Interviewer: The target is pyridoxamine 5'-phosphate oxidase from Streptomyces.
Target sequence: MLENDAFRILDRQECLRLLAEVPVGRVVYTQQALPAVLPVDFSLDGDASVLLHTSAGSDLVRAVDGVVVAFEADEFTAATRSGWSVIVTGRASVVTDAAEHERLSRTGPRSWTPVRDGVFVRIESELVTGREITGARTTR
Starting design of the binder: DLYDQIKGMSKKELVDFMLAEIDEALGDDEDDEELKEELKKALKKFAKEAEDNPKQFIDNVIILYYVLYN

Predicted structure:
Amino acid sequence: MLENDAFRILDRQECLRLLAEVPVGRVVYTQQALPAVLPVDFSLDGDASVLLHTSAGSDLVRAVDGVVVAFEADEFTAATRSGWSVIVTGRASVVTDAAEHERLSRTGPRSWTPVRDGVFVRIESELVTGREITGARTTR
Amino acid sequence: DLYDQIKGMSKKELVDFMLAEIDEALGDDEDDEELKEELKKALKKFAKEAEDNPKQFIDNVIILYYVLYN
């Protein structure tokens, strides 16, 4: 059996804790039946969902409302040869409730684009999977 | 191409296809049994959520397939 497998499967709570430590990730969605990948700023809304902020006219908004998407974030440190990767998979929706939009505008993620009329996309954390990679090499 | 493999499948065929892929990708490794069951549970939930929209379920399967193998 191979002895170089340094992966540890992370549980949901560990995954969500790690997601809170980084500011950017990638949303993976279907475009013309193929996966498309877009880097995004994000935040967590409690334990329940990932929140993205983007422009209302973006291809992302048109492609993802009501469908399952994946969101991935990671952090790897070359010096220790270790890190983690977390994927949140679930139904995405555009936030349309005015009170919720107002709340998220005060506390949620900020878009890289300076768009005042942005929208929030919520990805339900219906499946949360993650791996930790631990360096197995001795000190150099 | 995944889409070419699945584009003509019924909802039941898509579910059966993905159940087989989950079993094959994770095998019989004891450490992966909890993950395997979580993936199967998510698949069935996504199928139920897309009940009246077969195109949406095909897209959901594409996403779950790539999550499974990455």
All structures and binding effects discussed here are computed predictions; none has been measured. The first mutant carries two swaps in helix 3 of the binder, D32L and F46Y. How does it do?

Designer: It ranks higher than the starting design, so both swaps are carried forward. D32 sits near the target's I9 with hardly any contact, while L32 rests against it. F46 lies against the target's V68, T89, G90 and E126; Y46 keeps V68 and gains a hydrogen bond to E126. Nearby, the binder's E49 now forms a salt bridge with the target's R91. A nonpolar side chain probably suits I9 better than a charged one, but the two swaps can't be credited separately.

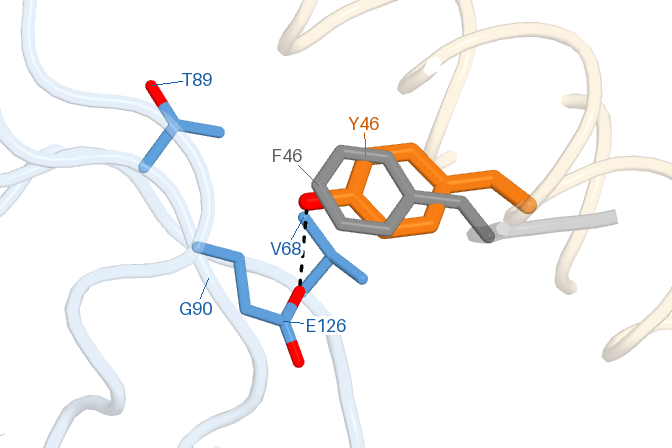
F46Y, with the old side chain in gray, the new one in orange and the target's V68, T89, G90 and E126 in blue. In every panel, a dashed line is a polar contact in that particular model; the discussion ignores those that don't recur across predictions.

Interviewer: Next, L35E and A42L, again both in helix 3.

Designer: This mutant is far more likely to bind, by the model, and becomes the best design so far. E35 stays against the target's T129, just as L35 did. A42 scarcely meets L127 on the target, whereas L42 covers both L127 and E126. The larger nonpolar side chain plausibly gives L127 a better partner. Contacts also appear away from the swaps, including E38 with L127 and Y66 with P35, so the gain belongs to the pair.

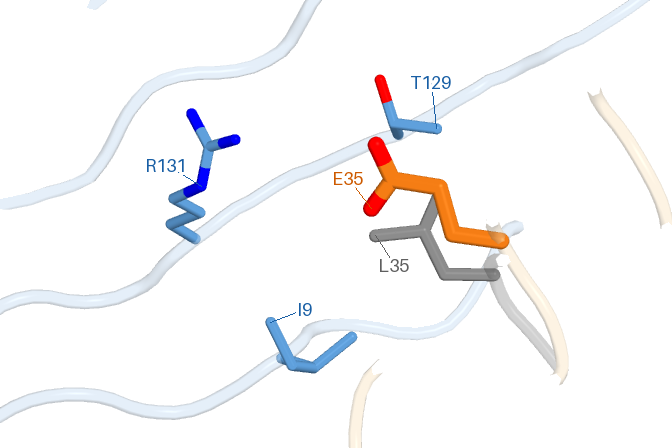
L35E beside the target's I9, T129 and R131.

Interviewer: Helix 4 now: I62T with I63V. Both side chains get smaller.

Designer: Predicted binding weakens sharply, and the best design so far stays as it was. I62 sits on the target's A33; T62 is left with only a glancing contact with T30. I63 reaches across V28, Y29, V68, V69 and A70, a nonpolar stretch apart from Y29's hydroxyl, and V63 keeps only V68 and V69. Lost nonpolar contact is the likely reason, though the mutant doesn't show which position costs more.

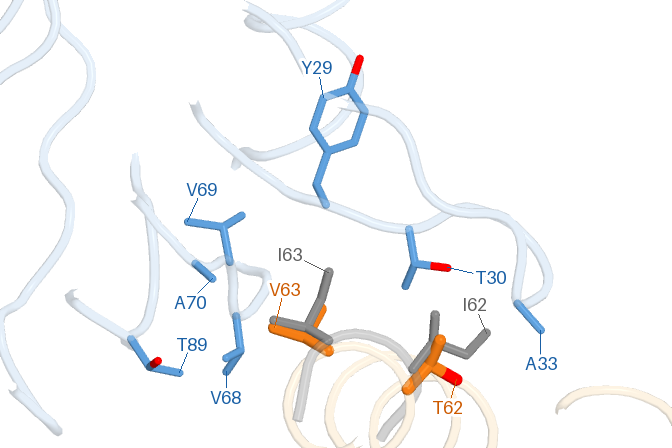
I62T and I63V, with the target's Y29, T30, A33, V68, V69, A70 and T89.

Interviewer: What about larger aromatic side chains in helix 3, L32W and L42Y?

Designer: That mutant scores far below the best design so far and is dropped. The contacts don't explain why. W32 keeps I9 and adds the target's R131, while Y42 keeps E126 and L127 and adds a hydrogen bond to E126's backbone. On paper nothing is lost, so either swap, or the two together, could be at fault.

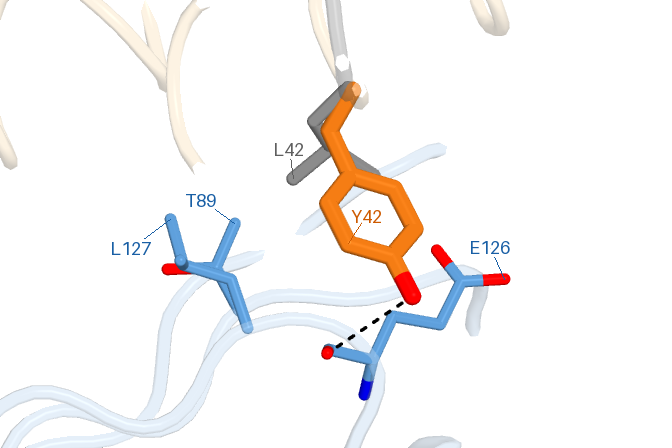
L42Y, with the target's T89, E126 and L127.

Interviewer: A single swap this time, A50E, also in helix 3.

Designer: It is predicted to strengthen binding, and E50 is carried forward. A50 has no lasting contact with the target, while E50 forms a salt bridge with R91. Opposite charges attract, which is the simplest reading of the gain. There is some reshuffling in helix 4: I62 and I63 now touch T30, but D59's backbone hydrogen bond to T30 goes, as does I63's contact with A70. Being alone, this swap can take the credit.

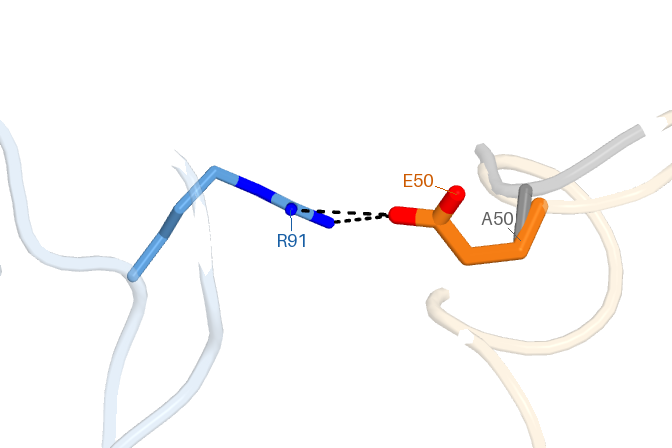
A50E and the target's R91.

Interviewer: Now Y3W in helix 1, together with L32G in helix 3.

Designer: The pair ranks lower, so Y3 and L32 stay. W3 sits against the target's A33 just as Y3 does. G32, having no side chain, loses I9, although the neighboring D31 moves into contact with it. Losing the leucine is the more visible change and may explain the drop, but the tryptophan isn't cleared by this result.

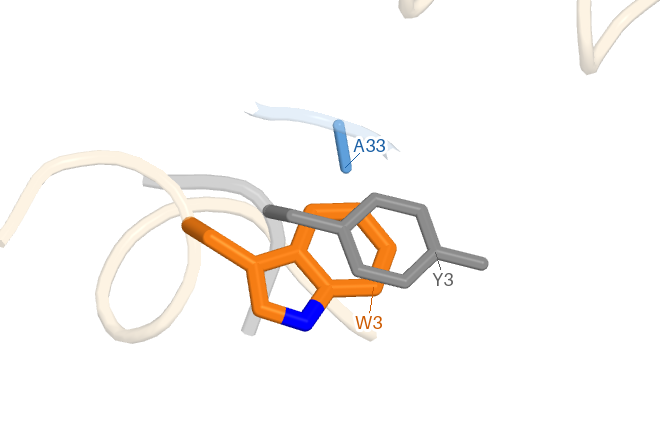
Y3W against the target's A33.

Interviewer: L42Y comes back, now paired with L26Y from helix 2.

Designer: By the model, this mutant is much less likely to bind, and it isn't kept. Y26 comes only marginally close to the target's R131, where L26 has no contact. Y42 again gains on paper: it touches T89, E126 and L127, and hydrogen-bonds to E126 and to the backbone of T89. Meanwhile, L39 loses L127 and Y46 loses its packing against E126. Perhaps the bulkier, more polar tyrosine disturbs its neighbors. L42Y has now appeared in two poor mutants, each time with a partner, so it is suspect rather than proven harmful.

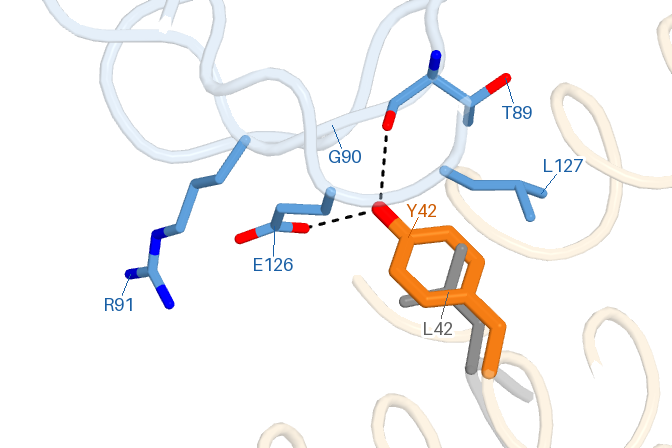
L42Y, with the target's T89, G90, R91, E126 and L127.

Interviewer: One swap in helix 4: Y66R.

Designer: Predicted binding drops a long way, and Y66 remains. Y66 rests on the target's V28, while R66 has just a faint contact with P35. A positive charge is a poor match for those nonpolar residues, which is the likely reason. Other contacts vanish too: E38 with L127, Q56 with V67, and D59 with T30. With no second swap, the fall belongs to the arginine.

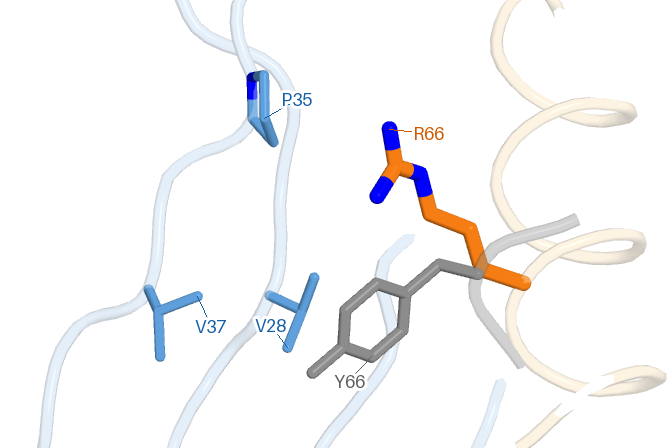
Y66R, with the target's V28, P35 and V37.

Interviewer: Position 66 again, as Y66H, along with E35F in helix 3.

Designer: The mutant ranks far below the best design so far, which is unchanged. In that design, E35 touches T129 and forms a salt bridge with the target's R131, and Y66 sits on V28. For F35 and H66, the model doesn't settle on a reliable placement, so there are no new contacts to compare. Phenylalanine certainly can't replace the charge that pairs with R131, but how much that matters here is open.

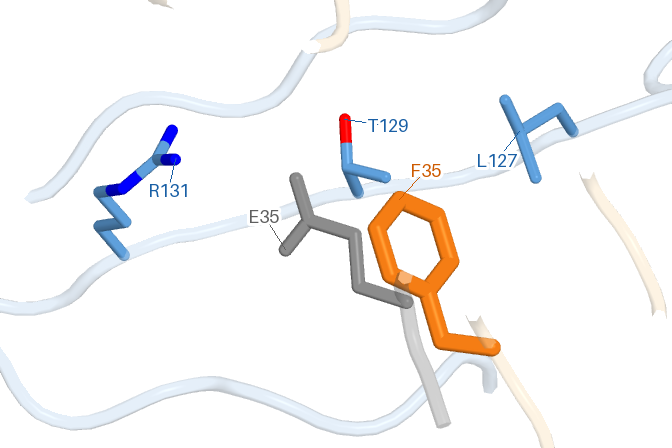
E35F, with the target's L127, T129 and R131.

Interviewer: Next are L39H in helix 3 and N60T in helix 4.

Designer: Together they score above the best design so far, so both are carried forward. Their own contacts hardly change: H39 stays on the target's L127, and T60 stays on V68. Threonine is less polar than asparagine, which may suit V68 slightly better. Around them, L42 now reaches T89, E50 lies against R91 as well as pairing with its charge, and Q56 hydrogen-bonds to the backbone of G66. Q56 loses V67 and I62 loses T30. The contacts don't show which swap helps.

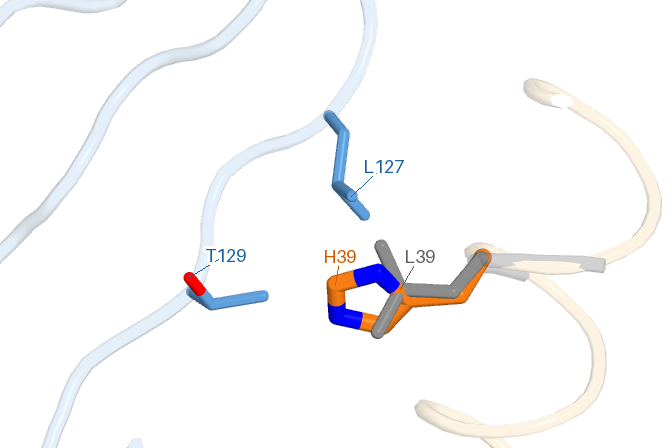
L39H, with the target's L127 and T129.

Interviewer: And L32E with E50W, both in helix 3?

Designer: Little changes: the mutant ranks about level, and the best design so far is retained. E32 still touches I9. W50 loses R91 entirely, salt bridge included. In partial exchange, D31 meets I9, Y46 touches R91 and Q56 regains V67. Those new contacts may offset the lost charge pair, but two swaps at once could also be hiding opposite effects.

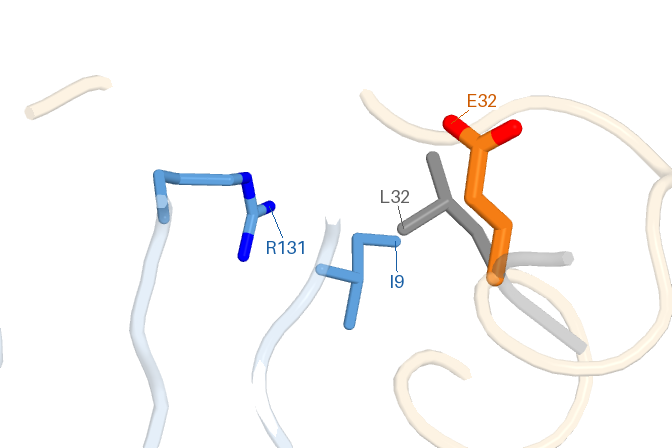
L32E, with the target's I9 and R131.

Interviewer: Then E49V in helix 3 and V67A in helix 4.

Designer: No real difference is predicted, so neither swap is adopted. E49 has a salt bridge with R91; V49 has next to no contact there, and E50 loses R91 as well. V67 sits on the target's I87, while the smaller A67 touches T89 instead. I62 picks up T30 as D59's backbone hydrogen bond to T30 disappears. The contacts alone would suggest a loss, and they don't explain why the ranking holds.

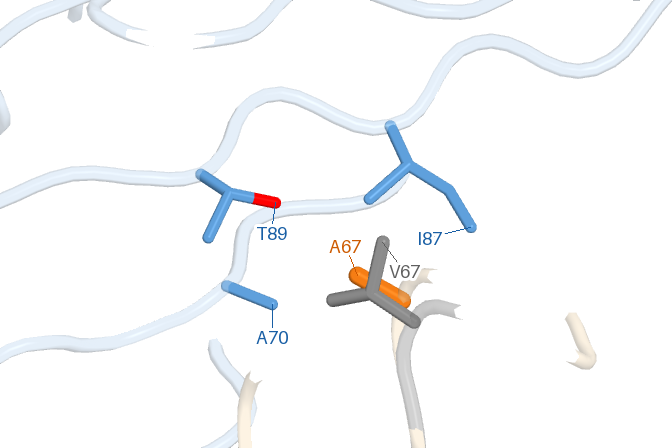
V67A, with the target's A70, I87 and T89.

Interviewer: E35F returns, this time with Y46F.

Designer: It is predicted to weaken binding, and the best design so far stands. F35 keeps T129 but gives up the salt bridge with R131. F46 keeps V68 and E126 without the hydrogen bond to E126. L32, E38 and L42 also lose contacts, with I9, L127 and T89 respectively. Both swaps remove a polar interaction, which may be the cause, but this mutant can't say which removal matters.

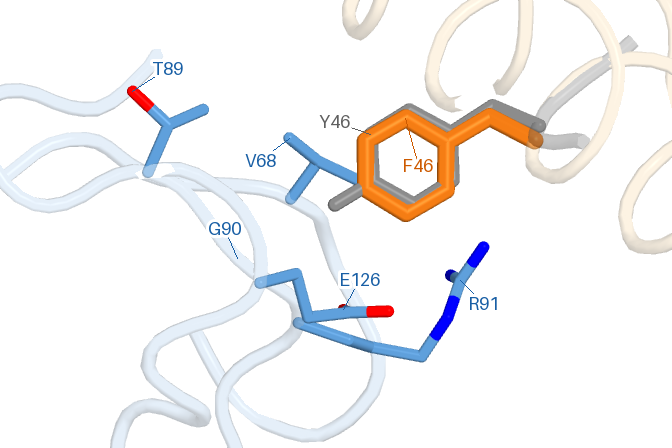
Y46F, with the target's V68, T89, G90, R91 and E126.

Interviewer: H39L, which restores the original residue, goes with I63H in helix 4.

Designer: This one falls far below the best design so far and is discarded. L39 has only a slight contact with L127, where H39 sits firmly. H63 keeps V28, Y29 and V69 but loses V68 and A70. A more polar side chain suits that largely nonpolar patch poorly, so I63H is a reasonable suspect. E35 also loses both T129 and R131, and the swaps aren't separated.

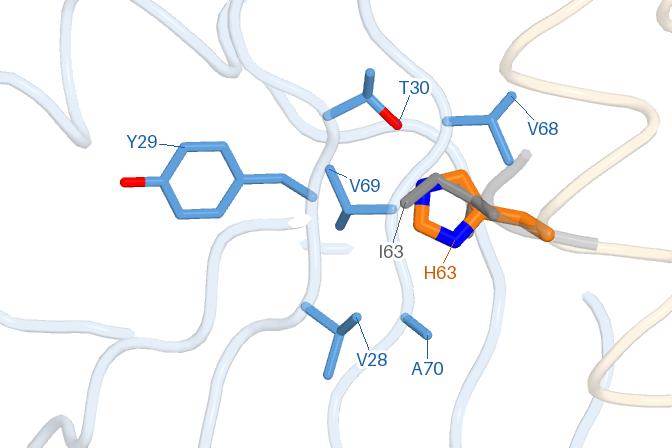
I63H, with the target's V28, Y29, T30, V68, V69 and A70.

Interviewer: L32F and Y66A: one side chain grows, the other shrinks.

Designer: The mutant comes out about even, so L32 and Y66 are kept. F32 holds I9 and adds the target's F7, a fitting nonpolar partner. A66 loses both V28 and P35. The gain at one end may balance the loss at the other. It also suggests that a small neutral residue at 66 is easier to tolerate than the arginine.

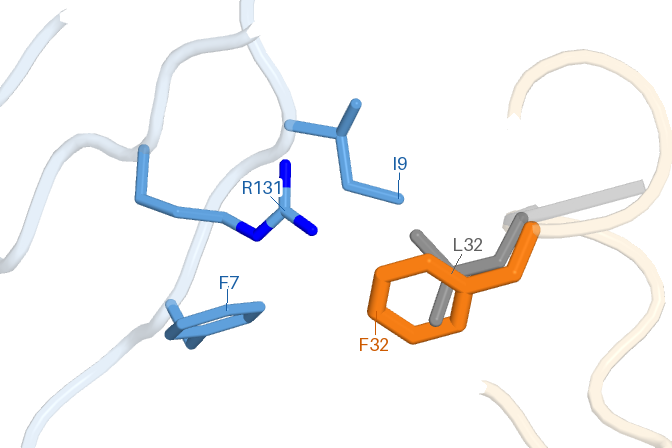
L32F, with the target's F7, I9 and R131.

Interviewer: And Y46F by itself?

Designer: It ranks about the same, and Y46 stays. F46 remains against V68 and E126 but lacks the hydrogen bond to E126, while I62 gains T30. That bond therefore seems to add little to predicted binding in this design. It also makes E35F the likelier source of the drop when the two were paired, unless the combination itself was the problem.

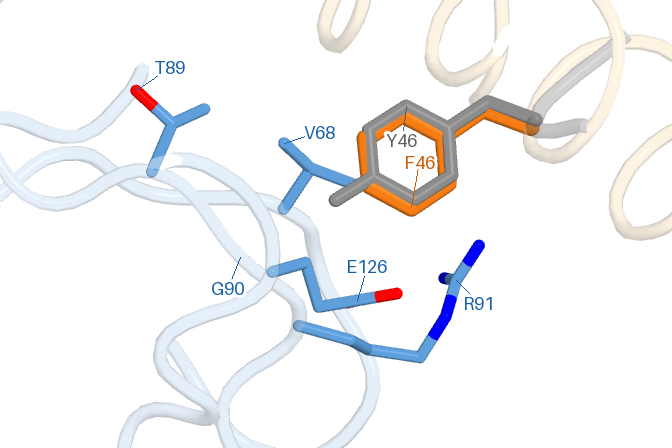
Y46F alone, with the target's V68, T89, G90, R91 and E126.

Interviewer: Where does that leave the sequence?

Designer: The overall best is the design with D32L, L35E, L39H, A42L, F46Y, A50E and N60T, and it ranks far higher than the start.
Final design: DLYDQIKGMSKKELVDFMLAEIDEALGDDEDLEEEKEEHKKLLKKYAKEEEDNPKQFIDTVIILYYVLYN

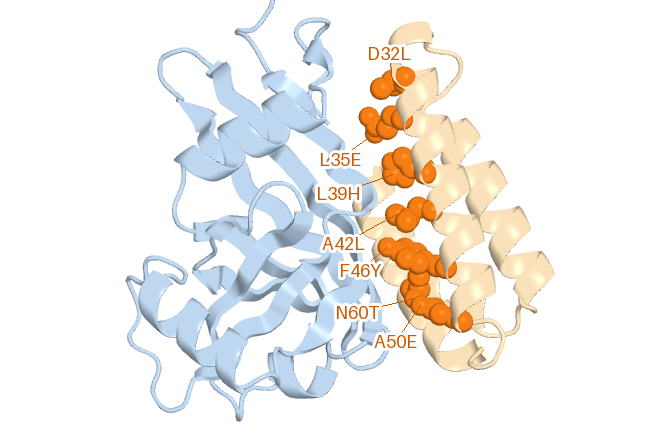
The whole final complex, target pale blue and binder pale orange, with the side chains that differ from the start as orange spheres.

Interviewer: So what does this target want from a binder?

Designer: The predictions favor two helices doing different jobs.

Helix 4 covers the nonpolar strands. I63 is central, lying across V28, Y29, V68, V69 and A70, with I62 on A33. Keep both large and nonpolar: the mutants with V or H at 63 fell far, though each carried a second swap. At 66, avoid R, the clearest single failure. Y is the safe choice, and A held level when paired with L32F. T60 suits V68, and V67 can apparently shrink to A, at least alongside E49V.

Helix 3 needs a mix of nonpolar and charged side chains. L42 belongs against L127; Y there failed in both pairings despite its extra contacts. E35 faces R131, and F ranked lower both times it was tried. E50 faces R91 and helped on its own, although W there, together with L32E, cost nothing overall. E49 also pairs with R91 but looks replaceable. K45 pairs with E126 and was never varied.

Some positions are looser. Y and F look equivalent at 46. Near I9, position 32 accepts L, F or E in the pairs tried, while G is doubtful. At 39, H came in with a gain, but its own share is unknown.

The broad lesson is to match nonpolar with nonpolar and charge with opposite charge, and not to trust a longer contact list by itself: Y42 made more contacts and still ranked far lower.